The target is a Paraburkholderia protein annotated as polyketide cyclase / dehydrase and lipid transport.

Target sequence: MVSLYREVPLETDAASAWETLRDSRNLARVFAGVLTDVRVEGDLRTVTFANGSVIEERIVAVDDAHMRVAYAVRGPNFEQHAASMQIVDESGGRCRLVWISDFLPDDRRAMVEPLMDAGCAAAARNLGR

Starting nanobody, numbered sequentially along the chain: QVQLQESGGGLVQPGGSLRLSCIASGRTSSIYQMGWFRQVPGKERTFVSGILWSSGSTYYVNSVKGRFTISRDRAKNTVYLQMNSLKPEDTAVYYCAAWDLPFDPPYWGQGTQVTVSS

Predicted structure:
């Protein structure tokens, strides 16, 4: 059982960050350098990585009240996967991103963790713009 | 290790069609995705199309949507690219690619030349 947890301080207010994050069409911009494309069809978002590989994600919930998007990776790389990104309001017109990824089997950590760390760095640079 | 061999390239007039094939051998049971890139001399390889091996879901760069169709035959470990309504800007070396994990570098074929000219 793996549970990855990251917090990313953001240089923007929570409402602006959430407006960007809640719309999956913005992910290629938010995660520029990691992702090269995002396609959205209904509740399915498909992300293309810089190396040309493609991952399909099902959007499980977009919760405006808690500024939280929940999603799951589809396909054969995971037995089970559940993840969320949440904007947490901070004083002073700032916020942070809380990103959680829970999955099986455990050996997928070697794949997921570097991607998540790169994503945190990209989000810190680009989210709230 | 996965080895990839492309075939089906050639010279075709604008508006014509070609069908590329790529057969995978070696440790093919771990293949997650196969796909096609293309490269024009002096430029980097660029994504053309991909297919997820298990589900068969397909993805295309915008410039080829509606003209190119990727498909696979899992029993033969083969991916195909049907290229219709070819344009001079489709002229490139086409490379087959296979991924066993999304983040890792893909395995590459040797490439097959496609030339679209009058």
């Amino acid at each position: 059982m793996v549970s990855l947890y990251r917090e990313v301080p953001l240089e923007t207010d929570a409402a602006s960050a959430w407006e960007t994050l809640r719309d999956s069409r913005n992910l290629a911009r938010v995660f520029a350098g990691v992702l090269t494309d995002v396609r959205v069809e209904g509740d399915l978002r498909t992300v293309t990585f810089a190396n040309g590989s493609v991952i399909e994600e099902r959007i499980v919930a977009v919760d405006d009240a808690h500024m939280r998007v929940a999603y799951a990776v589809r396909g054969p790389n995971f037995e089970q996967h559940a993840a969320s990104m949440q904007i947490v309001d901070e004083s002073g017109g700032r916020c942070r991103l809380v990103w959680i990824s829970d999955f099986l089997p455990d050996d997928r950590r070697a794949m997921v963790e570097p991607l998540m760390d790169a994503g945190c760095a990209a989000a810190a640079r680009n989210l709230g713009r | 290790q996965v080895q990839l061999q492309e075939s089906g390239g050639g010279l075709v007039q604008p508006g014509g069609s070609l069908r590329l094939s790529c057969i995978a051998s070696g440790r093919t049971s771990s293949i997650y995705q196969m796909g096609w890139f293309r490269q024009v001399p002096g430029k980097e390889r660029t994504f053309v199309s991909g297919i997820l091996w298990s589900s068969g879901s397909t993805y295309y760069v915008n410039s080829v949507k509606g003209r190119f169709t990727i498909s696979r035959d899992r029993a033969k470990n083969t991916v195909y690219l049907q290229m219709n309504s070819l344009k001079p800007e489709d002229t490139a070396v086409y490379y087959c690619a296979a991924w066993d994990l999304p983040f890792d570098p893909p395995y590459w074929g040797q490439g097959t030349q496609v030339t679209v000219s009058s």

All structures and changes in binding described here come from computation, not from experiment.

The first design combines S57D and Y59H in the nanobody's CDR2, and it ranks worse than the start. Originally, S57 and Y59 both hydrogen bond to target E56, and Y59 also rests against target T46 and V54. The variant cannot be placed reliably, so its contacts are unknown. One plausible cause is repulsion between the new aspartate and target E56, both negatively charged. The starting sequence remains the current lead.

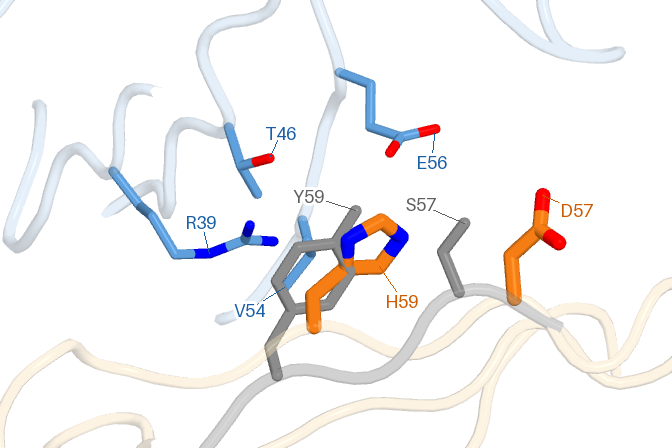
S57D and Y59H near target R39, T46, V54 and E56, with old side chains in gray, new ones in orange and target residues in blue. The close-ups each come from a single predicted structure, whose polar contacts are dashed; the text counts only contacts that most of the models share.

Pairing Q33N in CDR1 with W99I in CDR3 is predicted to be strongly deleterious. In the current lead, Q33 hydrogen bonds to the backbone of target G52 and V54, while W99 lies against target G52 and S53. No dependable binding mode emerges for the variant. Asparagine may be too short to reach that backbone, and branched isoleucine may cover the strand less well than a flat ring, but the two effects cannot be separated.

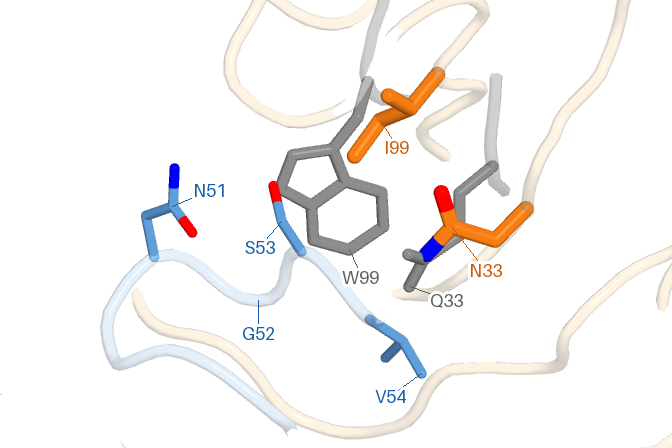
Q33N and W99I beside target N51, G52, S53 and V54.

The single CDR1 mutation Y32F ranks worse. Y32 hydrogen bonds to the backbone of target V54 and leans on target P76 and N77. Phenylalanine keeps the ring and removes only the hydroxyl. Although the variant's placement is uncertain, so small a change suggests that the hydrogen bond matters and that ring packing alone is not enough.

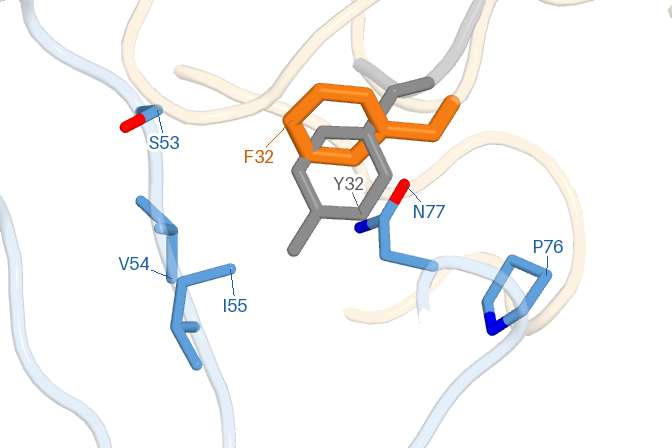
Y32F with target V54, I55, P76 and N77.

With Y59W and P102Y, the design ranks far worse than the current lead. P102 in CDR3 nestles against target I55, N77 and M111, and its backbone hydrogen bonds to target N51 and S53. Tyrosine there could crowd the site and loosen a loop that proline holds rigid, while tryptophan may be too bulky where Y59 meets target T46 and V54. The modelled complex is too uncertain to tell these possibilities apart.

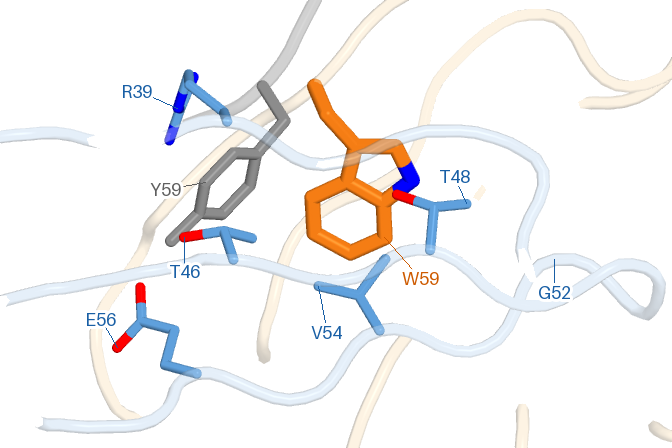
Y59W among target R39, T46, T48, V54 and E56.

Next come S57N and W99Y, which together are predicted to be beneficial. N57 preserves the hydrogen bond that serine makes to target E56. Y99 covers target G52 and S53 as tryptophan does, and adds a hydrogen bond to the backbone of target N51. Keeping a flat ring while gaining a polar contact is an attractive explanation, though either mutation could contribute. This design becomes the current lead, and both mutations carry forward.

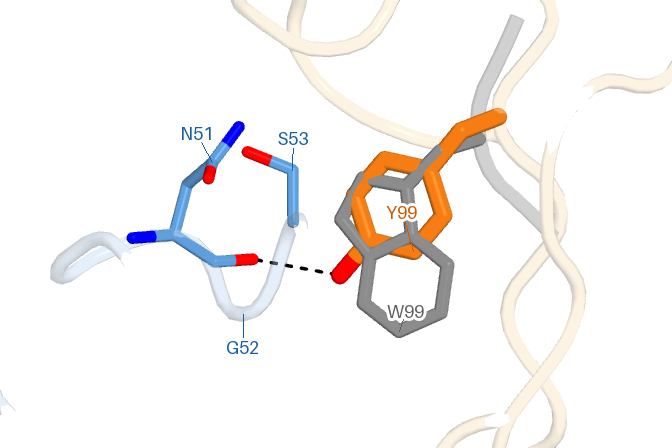
W99Y next to target N51, G52 and S53.

Adding N57P and L101F gives a design that ranks worse. Proline has no side-chain hydrogen bond donor and only grazes target E56, to which N57 bonds. In CDR3, F101 contacts target R108, whereas L101 contacts target M111. The effects spread to neighbours: binder Y59 loses its bond to target E56, and binder L52 gains contact with target V54. The missing polar group at 57 may be responsible, but so may the altered CDR3 packing.

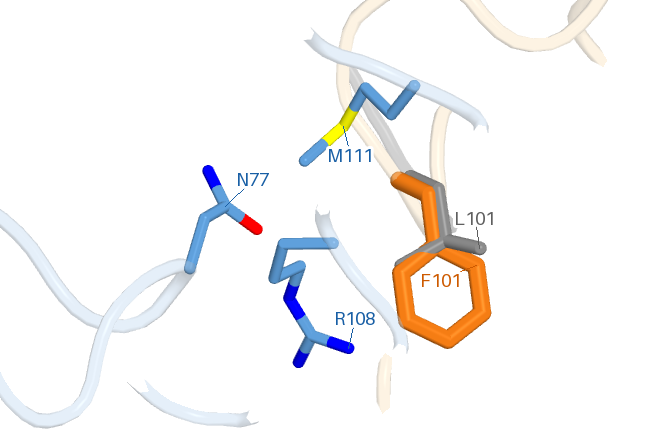
L101F with target N77, R108 and M111.

On its own, Y99V is predicted to be strongly deleterious. Y99 spans target G52 and S53 and bonds to the backbone of target N51, whereas the valine variant finds no convincing position on the target. Short, branched valine has neither the ring nor the hydroxyl, so this position probably needs reach, a flat surface, a hydrogen bond donor or some combination of them.

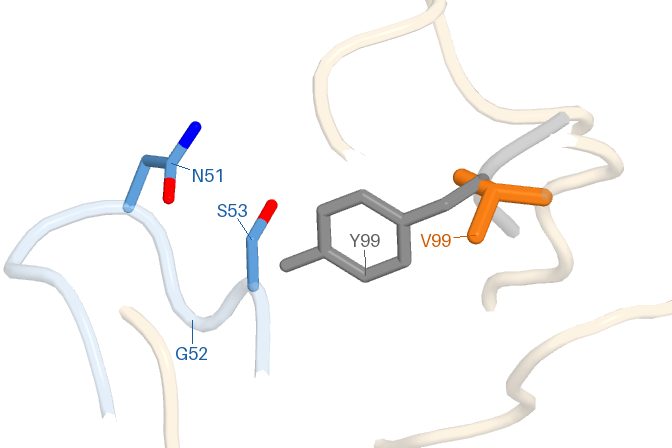
Y99V alongside target N51, G52 and S53.

A design carrying N57R and Y99L ranks far worse. It replaces side chains that hydrogen bond to target E56 and N51, respectively, and its own contacts cannot be assigned. Arginine might seem a natural partner for E56, but it is long, and the positively charged target R39 is close by. Leucine, like valine, lacks tyrosine's ring and hydroxyl, so the change at 99 might explain the loss by itself.

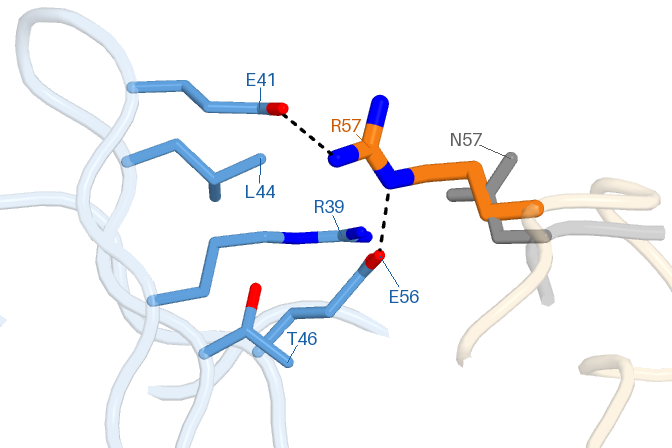
N57R near target R39, E41, L44, T46 and E56.

The combination of Y59H and F103M is predicted to be neutral. H59 still lies against target T46 and V54 but makes no hydrogen bond to target E56. In CDR3, M103 retains contact with target M111 and L115 while giving up phenylalanine's contact with target F49 and I55. Unless the mutations offset each other, the bond from position 59 to E56 appears dispensable, and flexible methionine can serve on this hydrophobic patch. Neither mutation is kept.

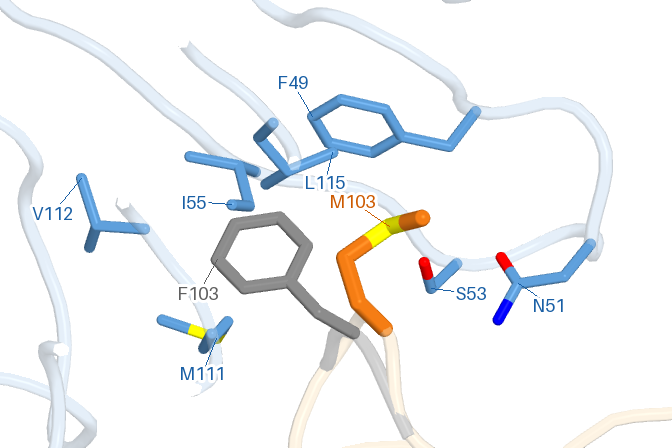
F103M among target F49, I55, M111 and L115.

Mutating adjacent CDR1 residues, Q33R and M34L, produces a design that ranks far worse. Q33 fits against target S53 and V54 and bonds to that strand's backbone, while M34 has no lasting contact with the target. The variant yields no trustworthy complex. Arginine may be unable to reproduce the close fit of the glutamine amide, although leucine could also disturb the nanobody's own packing.

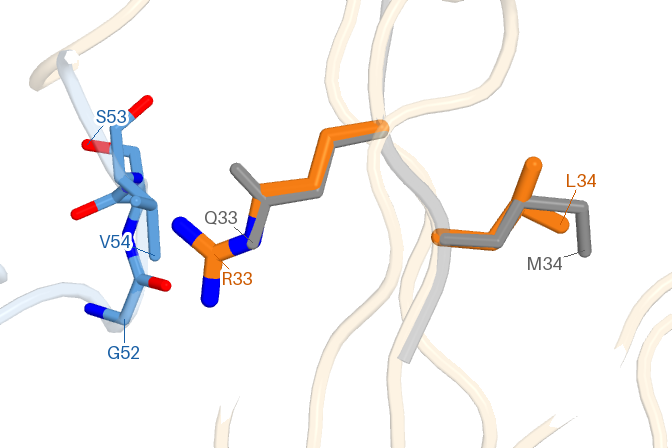
Q33R and M34L, with the variant overlaid on the current lead's pose, beside target G52, S53 and V54.

Y32N together with Y59N is predicted to be deleterious. In the current lead, Y32 bridges the target's V54 backbone and its P76 and N77 loop, and Y59 covers target T46 and V54. Where the asparagines would sit is unclear. Since removing just the hydroxyl at 32 is already unfavorable, a side chain too short to put a polar group in the same spot is a reasonable suspect.

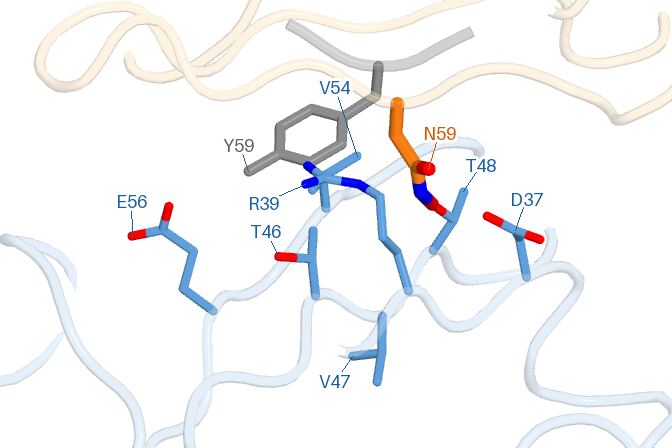
Y59N surrounded by target R39, T46, T48, V54 and E56.

When Y99R and F103V are introduced into CDR3, the design ranks far worse. Y99 normally bonds to the backbone of target N51, and F103 sits on the nonpolar surface formed by target F49, I55, M111 and L115. The prediction does not settle on a bound arrangement for the variant. Valine is probably too small to span that surface, and arginine puts a flexible, charged chain where only aromatic residues have fared well.

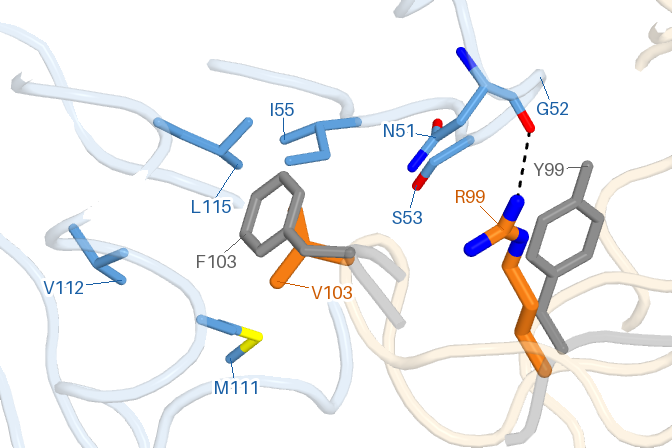
Y99R and F103V with target N51, G52, S53, I55, M111 and L115.

Y59T in CDR2 and D100E in CDR3 are jointly predicted to be strongly beneficial. T59 keeps contact with target V54 and trades tyrosine's contacts with target T46 and E56 for a hydrogen bond to target T48. E100, like the aspartate it replaces, only brushes target N77.

Elsewhere, binder framework residue F47 now meets target T48, binder L52 gains contact with target V54, and binder S55 hydrogen bonds to target E56. In exchange, binder Y99 no longer lies against target G52 and S53, and the backbone of binder P102 loses its bond to target N51. The smaller threonine may let this face of the nanobody settle differently on the target's strands, though a role for D100E cannot be excluded. Both mutations enter the current lead.

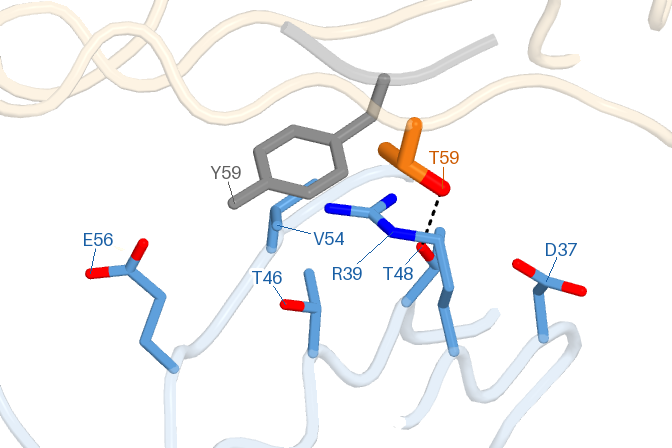
Y59T near target R39, T46, T48, V54 and E56.

Against this lead, a design with L52Y and Y99Q ranks far worse. L52 in CDR2 is tucked against target V54 and E56, where a tyrosine may not have room. Glutamine could in principle replace the bond from Y99 to the backbone of target N51, but it lacks a rigid ring to hold its donor in place. Without a reliable structure for the variant, both explanations remain tentative.

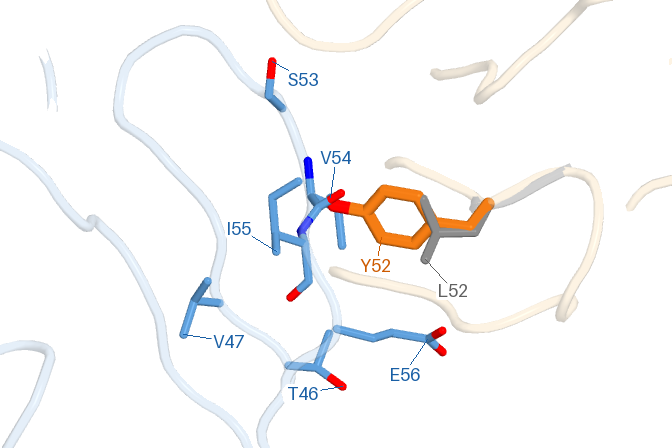
L52Y, with the variant superimposed on the current lead's pose, near target T46, V54 and E56.

The CDR2 mutation S54Y, made alone, ranks better. Binder S54 has no persistent contact with the target, whereas Y54 hydrogen bonds to target E56 and lies against target E56, G75 and P76. A salt bridge between binder K65 and target D37 disappears. The gain belongs to this one mutation, probably because the larger side chain reaches surface that serine leaves unused. Y54 joins the current lead.

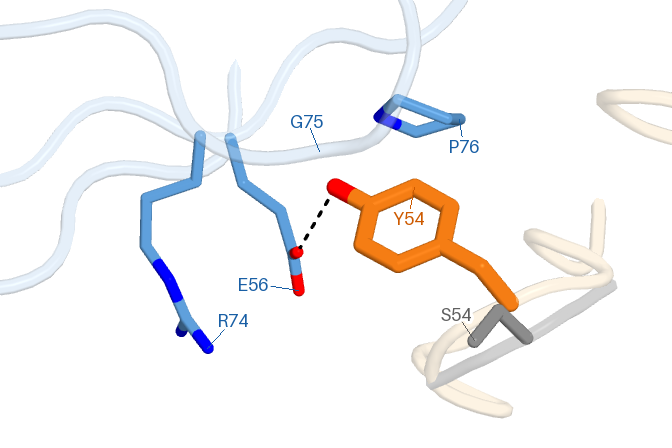
S54Y with target E56, R74, G75 and P76.

Combining L52F with F103L is predicted to be strongly deleterious. In the current lead, L52 contacts target V54 and E56, and F103 touches target F49, S53, I55, M111 and L115 while its backbone bonds to S53. The variant has no well-defined position on the target. Both mutations preserve hydrophobic character, so shape is the likelier problem: too much bulk at 52, too little reach at 103, or both.

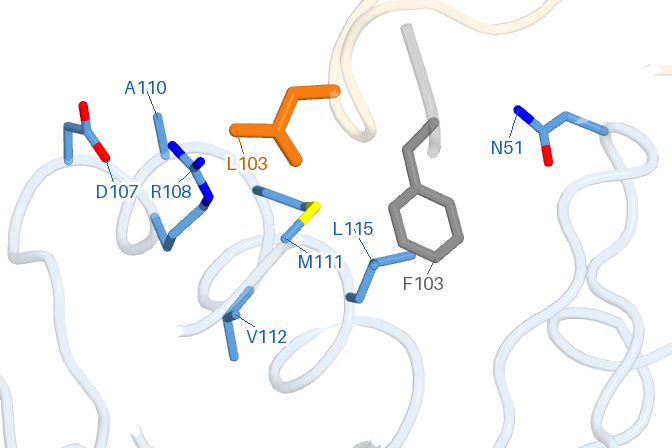
F103L, with the variant laid over the current lead's pose, near target N51, R108, M111 and L115.

The best design overall carries S54Y, S57N, Y59T, W99Y and D100E. It ranks far better than the start, and its interface is predicted with confidence.

Final sequence: QVQLQESGGGLVQPGGSLRLSCIASGRTSSIYQMGWFRQVPGKERTFVSGILWYSGNTTYVNSVKGRFTISRDRAKNTVYLQMNSLKPEDTAVYYCAAYELPFDPPYWGQGTQVTVSS

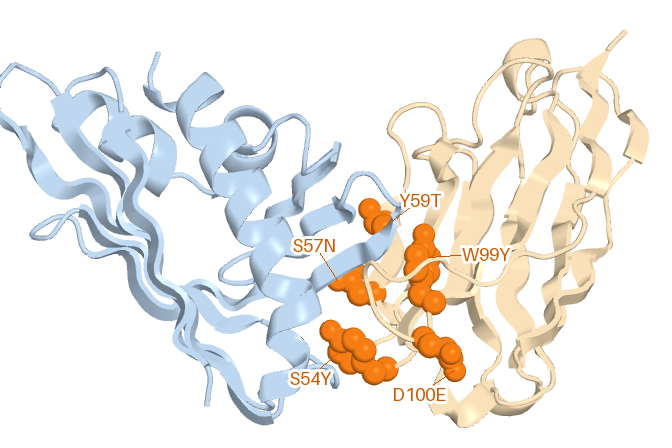
The whole final complex, with the target in pale blue, the nanobody in pale orange and side chains that differ from the start as orange spheres.

For this target, the predictions favor a binder that hydrogen bonds to the backbone from target N51 to V54. Binder Y32, Q33 and Y99 do this with their side chains, and F103 with its backbone. Single mutations give the clearest support for tyrosine at 32 and a large aromatic residue at 99. Alongside them, binder P102 and F103 cover the hydrophobic patch around target I55 and M111, where methionine at 103 also appears tolerable.

In CDR2, the predictions favor uncharged hydrogen bonding side chains around target E56, supplied by binder Y54, S55 and N57. Y54 also extends to the target's G75 and P76 loop, and N57 bonds to target R39 and T46. Leucine at 52 and a compact threonine at 59 sit against target V54, with T59 and framework F47 engaging target T48.

The changes most clearly worth avoiding are removing the hydroxyl at binder position 32 and shrinking 99 to valine. On the less certain evidence of paired mutations, the predictions also disfavor other nonaromatic residues at 99, replacing Q33 or P102, an aromatic ring at 52, a charge or proline at 57, and valine or leucine at 103.